How can a small helical binder cover a surface where greasy side chains lie among charged and polar ones? The target, a bacterial transposase IS200-like domain-containing protein, poses this problem across a set of strands, their loops and a neighbouring helix. All structures and binding outcomes here come from prediction, with nothing measured.

Target sequence: MKTRKTRYSVYNLNYHLVWIPKHRKPLLVGKIAQGLKELFKTSAKPKDVELLAVEIMPDYIHLFVSAPPRYSPSKLVNVFKGVSSRRLKEKYPELKHKIPNRLWTRTYYVTTAGKLTSETIKKYIQEQSLI

Starting binder: MKSDEEKLEEMKRIEAEAKRREPSMSKEEFHEAFRRLLRLIQEAGSPAAAQLFIELSNFLFAAILAKNQ

Here is the predicted structure of the unmutated complex.
């Protein structure tokens, strides 16, 4: 048996991941917000990602995560976006009219604990499609 | 539409106010500060703005998480 699951606290990377609904609609409330929390939790567990905090505001998502170095921030965001976009309508069929086909923008924002290099900053700008 | 310089100055004002008022700010007020910050960075593309966004986001998020107790 491997004990590497506990090693994320020794050398894991901590990220603040932020993204928004399409057109920044303030729709992440009530059952939608609760369902998103559950979907993010179930998405994180099999990847050995710890959700240190989940903050769901009406118009943005902020996840604070501890993750193994094998997963890039963009991979993590794509997993969370994909699962939530697909499964939210399944979970709440009565809300299909409020949940757009494209729930999220393509962009996201990520920060790490600690100082970032100039090259890392350039990569963040590129990944957020800021031109 | 604000210039990149004006956006950066507004981000600095957000930082100064949040640091000054931190002991008395509610979690909701920190979220509102972050929401204003997020709007500015969506419109800005300079490296200076990206750097301040990262630093200020870390500060605001630490404050938000401290309120979760």

Binder helices 2 and 3 face the target. Each mutant is compared with the parent sequence, meaning the best design so far. Residues belong to the binder unless marked as the target's.

## Mutant 1

What does R35I/L38G/F53S do?

Result: Computed binding goes down sharply, and no reliable complex emerges. In helix 2, R35 forms a salt bridge with target D59, while L38 rests on target V18, Y60 and Y109. F53 in helix 3 also meets target Y109. Removing the charge and both hydrophobic side chains probably undermines this patch.

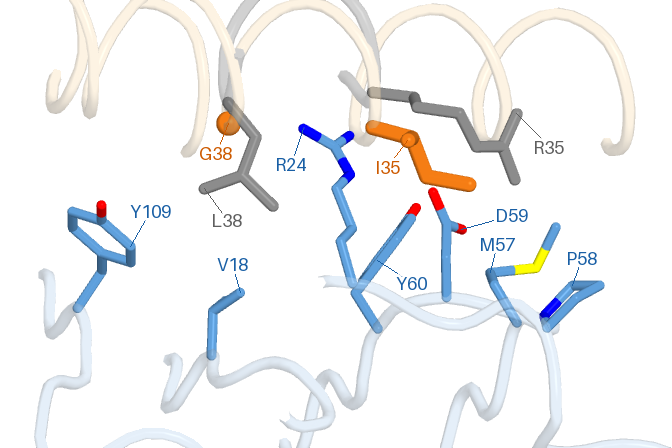
L38G and R35I overlaid on the parent pose, with old side chains gray, new ones orange, and target residues, including V18, D59 and Y109, blue. Only one of the repeated predictions is pictured each time, with dashes for its possible hydrogen bonds; only those that persist from model to model count as bonds in the text.

## Mutant 2

How does helix 2 take R35P/L38Q/Q42V?

Result: The set is predicted to be very harmful, leaving the binder's placement uncertain. Proline may distort the helix, glutamine brings a polar group to L38's hydrophobic seat, and valine cannot reproduce Q42's hydrogen bond to target R24.

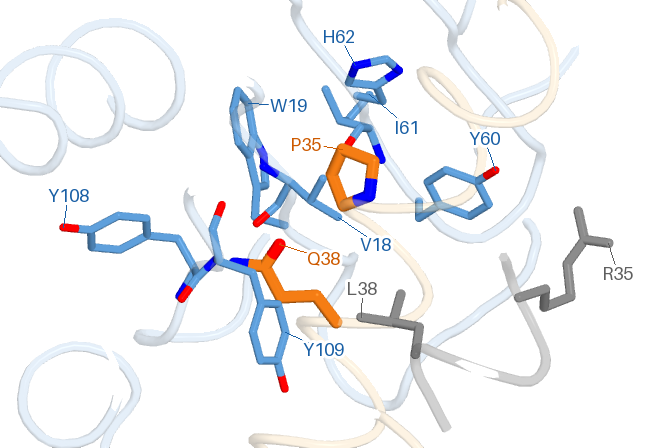
L38Q and R35P on the parent pose, beside target V18, Y60 and Y109.

## Mutant 3

What follows from R39E/N58Q/F61L?

Result: Computed binding is about level, so the parent sequence stays. E39 turns a like-charge encounter with target R24 into a salt bridge. Q58 keeps asparagine's hydrogen bonds to target T111 and the T112 backbone, adding the G114 backbone, and L61 retains phenylalanine's partners. However, the binder shifts and loses packing on target I121 and I125, which may cancel the gains.

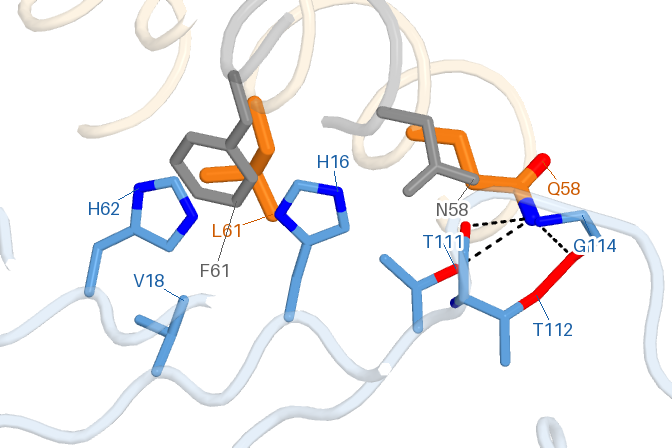
F61L and N58Q with target H16, H62, T111 and G114.

## Mutant 4

How does H31D/R35K/R39V fare?

Result: It is far less likely to bind, by the model, and finds no dependable pose. H31 in helix 2 hydrogen-bonds to target E55 and Y60, so an aspartate there could repel the glutamate. Replacing both arginines near target R24 may also contribute.

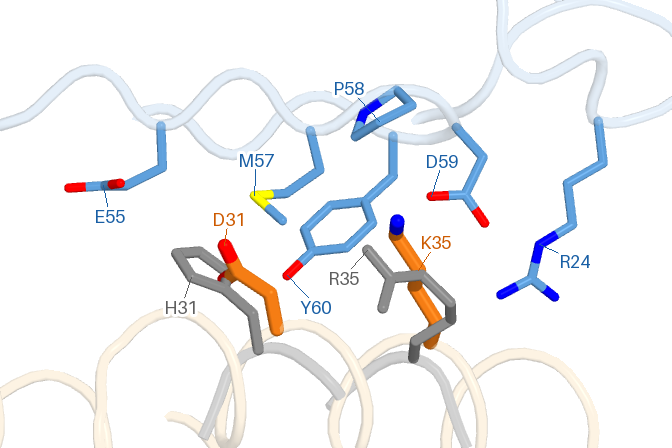
R35K and H31D on the parent pose, near target R24, E55 and D59.

## Mutant 5

What happens with H31L/L38Q/I54N/F61Y?

Result: Computed binding goes down steeply, and the binder cannot be placed with confidence. Polar amides replace both L38 and I54, the helix 3 residue lying against target T111, L116 and Y124. Burying them is probably costly, although the other substitutions may share the blame.

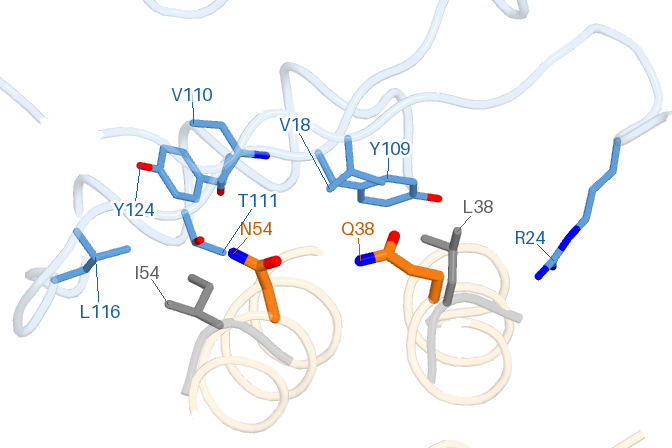
I54N and L38Q on the parent pose, facing target V18, Y109, L116 and Y124.

## Mutant 6

What is the effect of H31Q/Q51E/F61L?

Result: The combination is predicted to be helpful and becomes the parent sequence. Q31 keeps contact with target M57 but drops histidine's hydrogen bonds, E51 leaves target I121, and the smaller L61 sits on target H16 and H62. The binder shifts, bringing L65 onto target H62 while A50 and I54 lose packing. These changes, mostly losses, do not explain the gain.

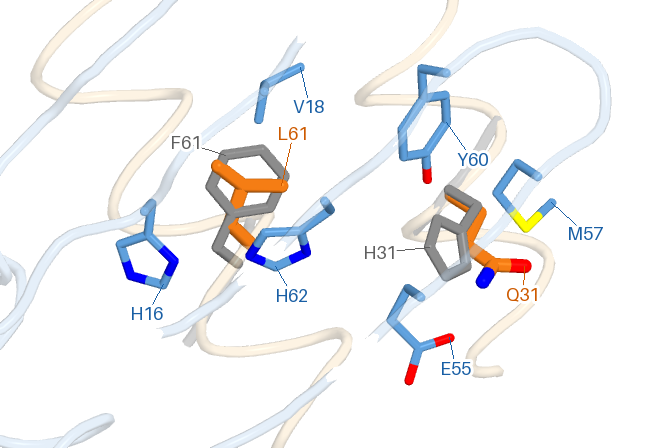
F61L and H31Q by target H16, M57 and H62, with the old binder overlaid on the new pose.

## Mutant 7

Where does K2R/Q42E/I54V/L65I lead?

Result: Computed binding goes up, and all four substitutions carry forward. E42 forms a salt bridge with target R24 in place of a hydrogen bond. In a shifted pose, V54 nestles against target L116 and I121, whereas I54 had only grazed target T111. Either change could help. I65 keeps target H62 and F64 among leucine's partners, and position 2 stays off the interface.

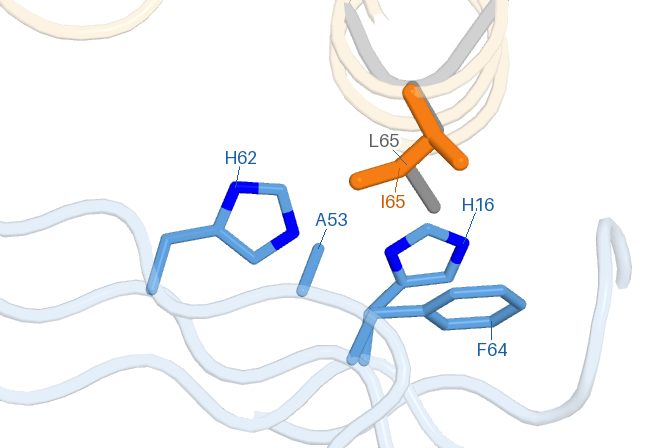
L65I near target A53, H62 and F64, with the old binder overlaid on the new pose.

## Mutant 8

What does A62T/I65V do in helix 3?

Result: This mutant is more likely to bind, by the model, and takes over as the parent sequence. Alanine hardly reaches target H16, but threonine's hydroxyl can hydrogen-bond to it. The shorter V65 stays on target F64 and trades target H62 for A53. The new hydrogen bond is a plausible cause, though neither substitution is tested alone.

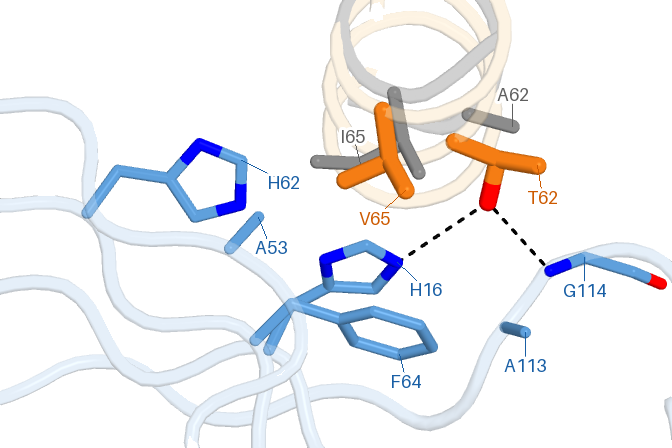
I65V and A62T with target H16, A53, H62 and F64.

## Mutant 9

How does S24E/A50T/N58R compare?

Result: It is predicted to be harmful and is dropped. Positions 24 and 50 make no lasting contact before or after. R58 exchanges asparagine's packing on target T111 for a hydrogen bond to the target T112 backbone, and its long, charged side chain may fit less well.

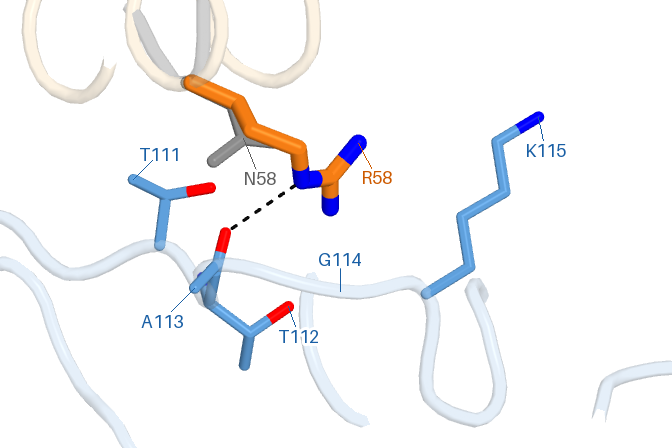
N58R beside target T111 and T112, with the old binder overlaid on the new pose.

## Mutant 10

What comes of Q31V/E43W/V65I?

Result: Computed binding goes down a long way. V31 lies against target M57 and Y60 but cannot keep the hydrogen bond that Q31 now makes to target E55. I65 regains target H62, W43 has no stable partner, and the pose shifts, separating I64 from target H62. The lost hydrogen bond may matter, but the contacts hardly explain so large a fall.

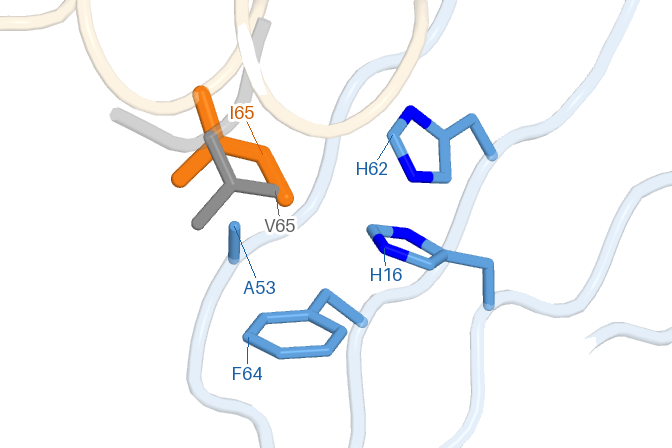
V65I among target H16, A53, H62 and F64.

## Mutant 11

What about D4E/E42Q/E51K?

Result: The trio is predicted to be helpful and joins the parent sequence. E42 no longer holds its earlier salt bridge, and Q42 restores a hydrogen bond to target R24. K51 leans on target I121, presumably through its hydrocarbon stem, where glutamate had no regular partner. N58 also recovers its bond to the target T112 backbone, while position 4 remains outside the interface.

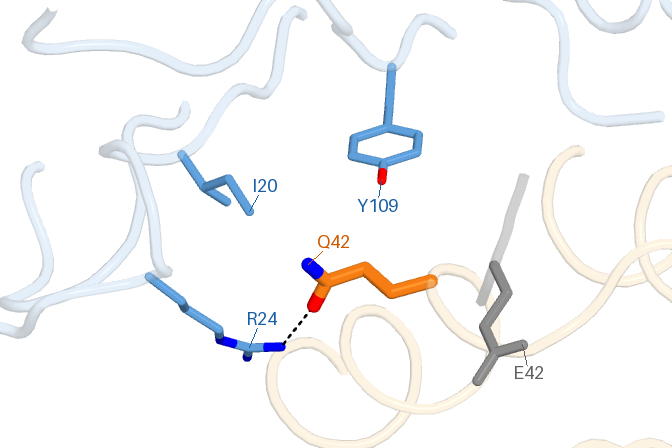
E42Q near target I20, R24 and Y109, with the old binder overlaid on the new pose.

## Mutant 12

How does the binder respond to L37M/N58R?

Result: By the model, it is much less likely to bind. Neither residue at position 37 engages the target. N58 fits against target T111 and L116 and bonds to the T112 backbone, whereas R58 only skims that stretch in a shifted pose. Arginine is the likelier cause, though M37 could disturb the binder's own packing.

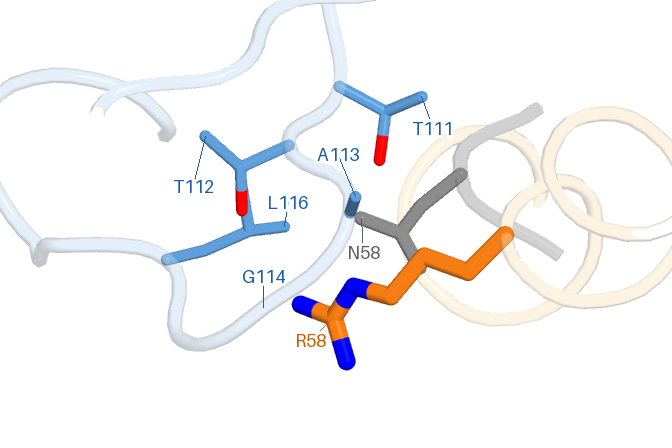
N58R with target T111, T112, G114 and L116.

## Mutant 13

And E9A/I41V/N58R?

Result: Computed binding goes down heavily, with no trustworthy pose. Besides replacing N58, this mutant shortens I41, which covers target Y109 and L130 from helix 2. Both could loosen the fit, while E9 in helix 1 has no target contact to lose.

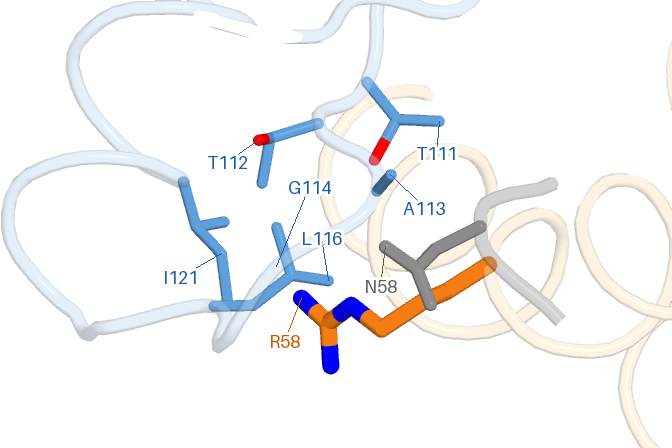
N58R on the parent pose, near target T111, T112 and L116.

## Mutant 14

What does E9A/S46T/K51E/V54N change?

Result: The mutant is less likely to bind, by the model. N54 gives up valine's packing on target I121 and Y124, and E51 also lets go of target I121. Position 46 loses only a faint touch on target I131, and position 9 stays clear. Poorer coverage of the target's hydrophobic helix is a reasonable explanation.

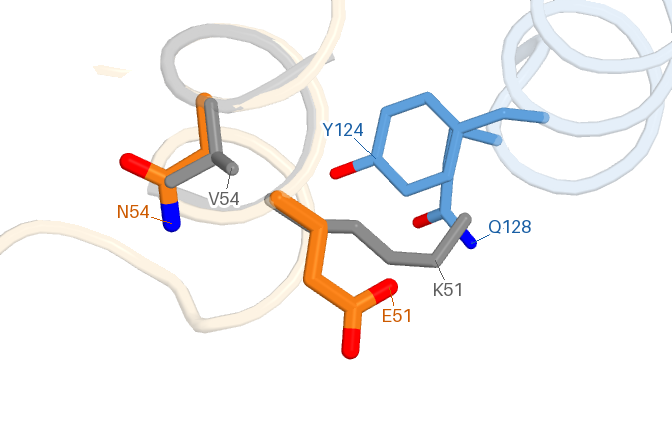
V54N and K51E by target Y124 and Q128, with the old binder overlaid on the new pose.

## Mutant 15

How does A50S/K51E/N58I turn out?

Result: These helix 3 substitutions are predicted to be very harmful. A50 now tucks against target I125, L130 and I131, contacts that the polar serine loses. E51 leaves target I121 and merely brushes target K122. I58 meets target T111 and I121 but lacks the backbone hydrogen bond, and T62 loses its bond to target H16. The new packing apparently cannot repay these losses.

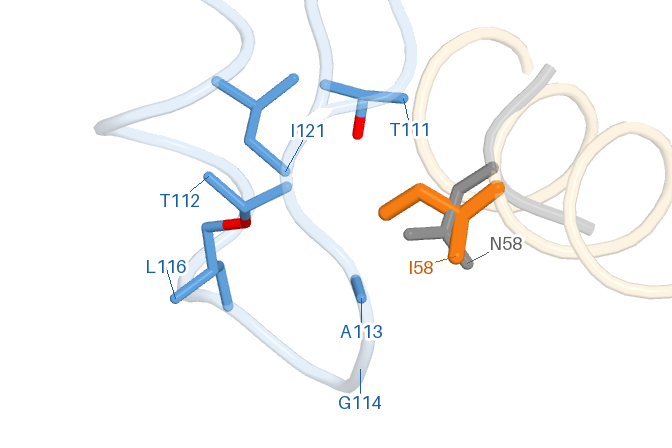
N58I with target T111, T112, L116 and I121.

## Mutant 16

What is the outcome of L38A/E55D/L61A?

Result: Computed binding goes down drastically, and no convincing complex forms. L38 covers target V18, R24, Y60 and Y109, and L61 covers target H16, V18 and H62, so alanines probably leave gaps over the strands. Shortening binder E55 may also cost its contact with target I121.

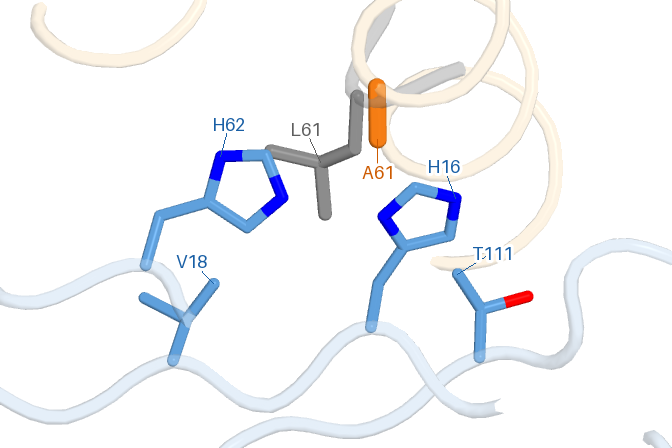
L61A on the parent pose, opposite target H16, V18 and H62.

## Mutant 17

What happens under L37A/N58T/L61P?

Result: The model rates binding as far less likely and gives no firm placement. Proline removes L61's side-chain bulk and may kink helix 3, while threonine may not reach the target backbone as N58 does. Any effect of L37A is probably indirect.

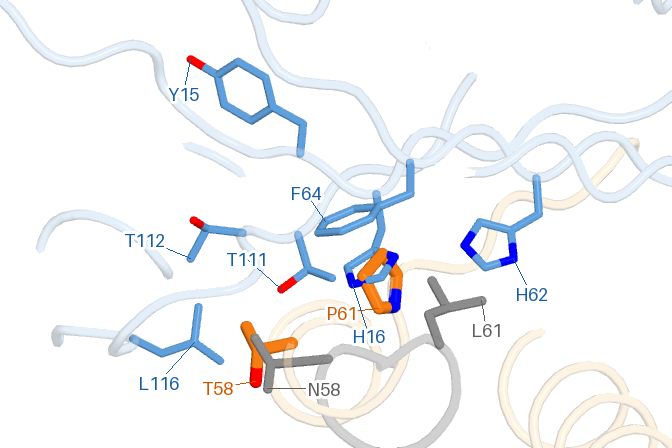
L61P and N58T on the parent pose, near target H16, H62 and T112.

## Mutant 18

How does R39Y/Q42M/A50W/V54M perform?

Result: Computed binding goes down. Y39 removes a like charge beside target R24, but M42 swaps the hydrogen bond there for packing on target I20 and R24. W50 and M54 lose their predecessors' contacts with the target helix, and the shifted binder parts I41 from target Y109. The larger side chains may not fit where alanine and valine do.

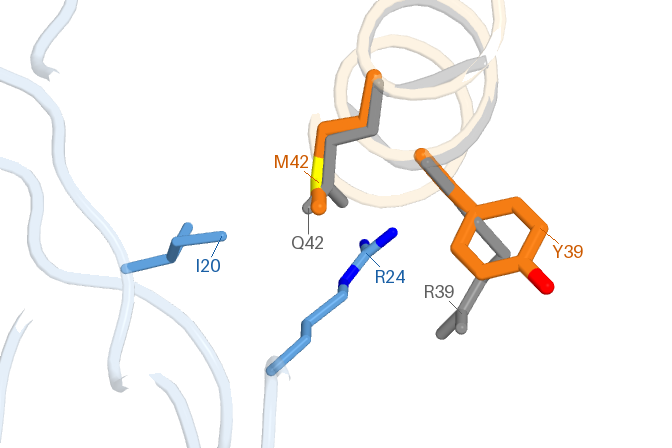
Q42M and R39Y by target I20 and R24, with the old binder overlaid on the new pose.

## Mutant 19

What does A50W/N58Y/L61I bring?

Result: It is predicted to be severely harmful, with the pose left unresolved. Large rings replace A50, near target I125, and N58, near target T112, and may crowd both sites. The differently branched I61 could also alter packing on the target histidines.

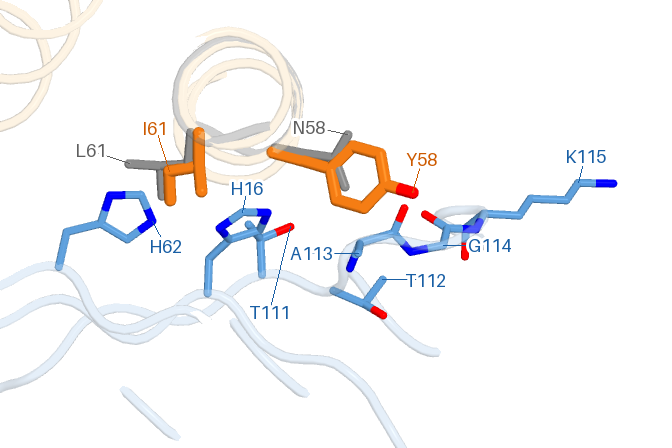
N58Y and L61I on the parent pose, beside target H16, H62, T111 and T112.

## What the predictions favor

The best design is mutant 11, far more likely to bind than the start, by the model. It carries K2R/D4E/H31Q/Q51K/I54V/F61L/A62T/L65V.

Final binder: MRSEEEKLEEMKRIEAEAKRREPSMSKEEFQEAFRRLLRLIQEAGSPAAAKLFVELSNFLLTAIVAKNQ

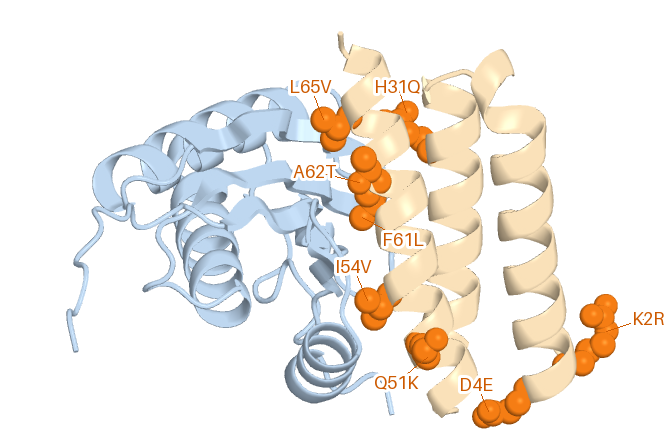
The final complex, with the target pale blue, the binder pale orange and side chains that differ from the start as orange spheres.

The predictions favor hydrophobic cover for the target's strands. F34, L38, I41 and F53 lie over the patch formed by target V18, Y60 and Y109, while L61, I64 and V65 cover the region around target H16, H62 and F64. Against the target's helix, compact nonpolar A50 and V54 appear suitable, with K51 alongside.

Polar side chains in the favored design meet specific partners: K27 and N68 pair with target E55, R35 with target D59, Q42 with target R24, and T62 with target H16. Position 58 seems to prefer an amide that can reach the target T112 backbone.

Because substitutions come in groups, each preference is an inference. The predictions argue against shrinking L38, placing polar residues at 38 or 54, putting tryptophan at 50 or arginine at 58, and introducing proline into either contact helix.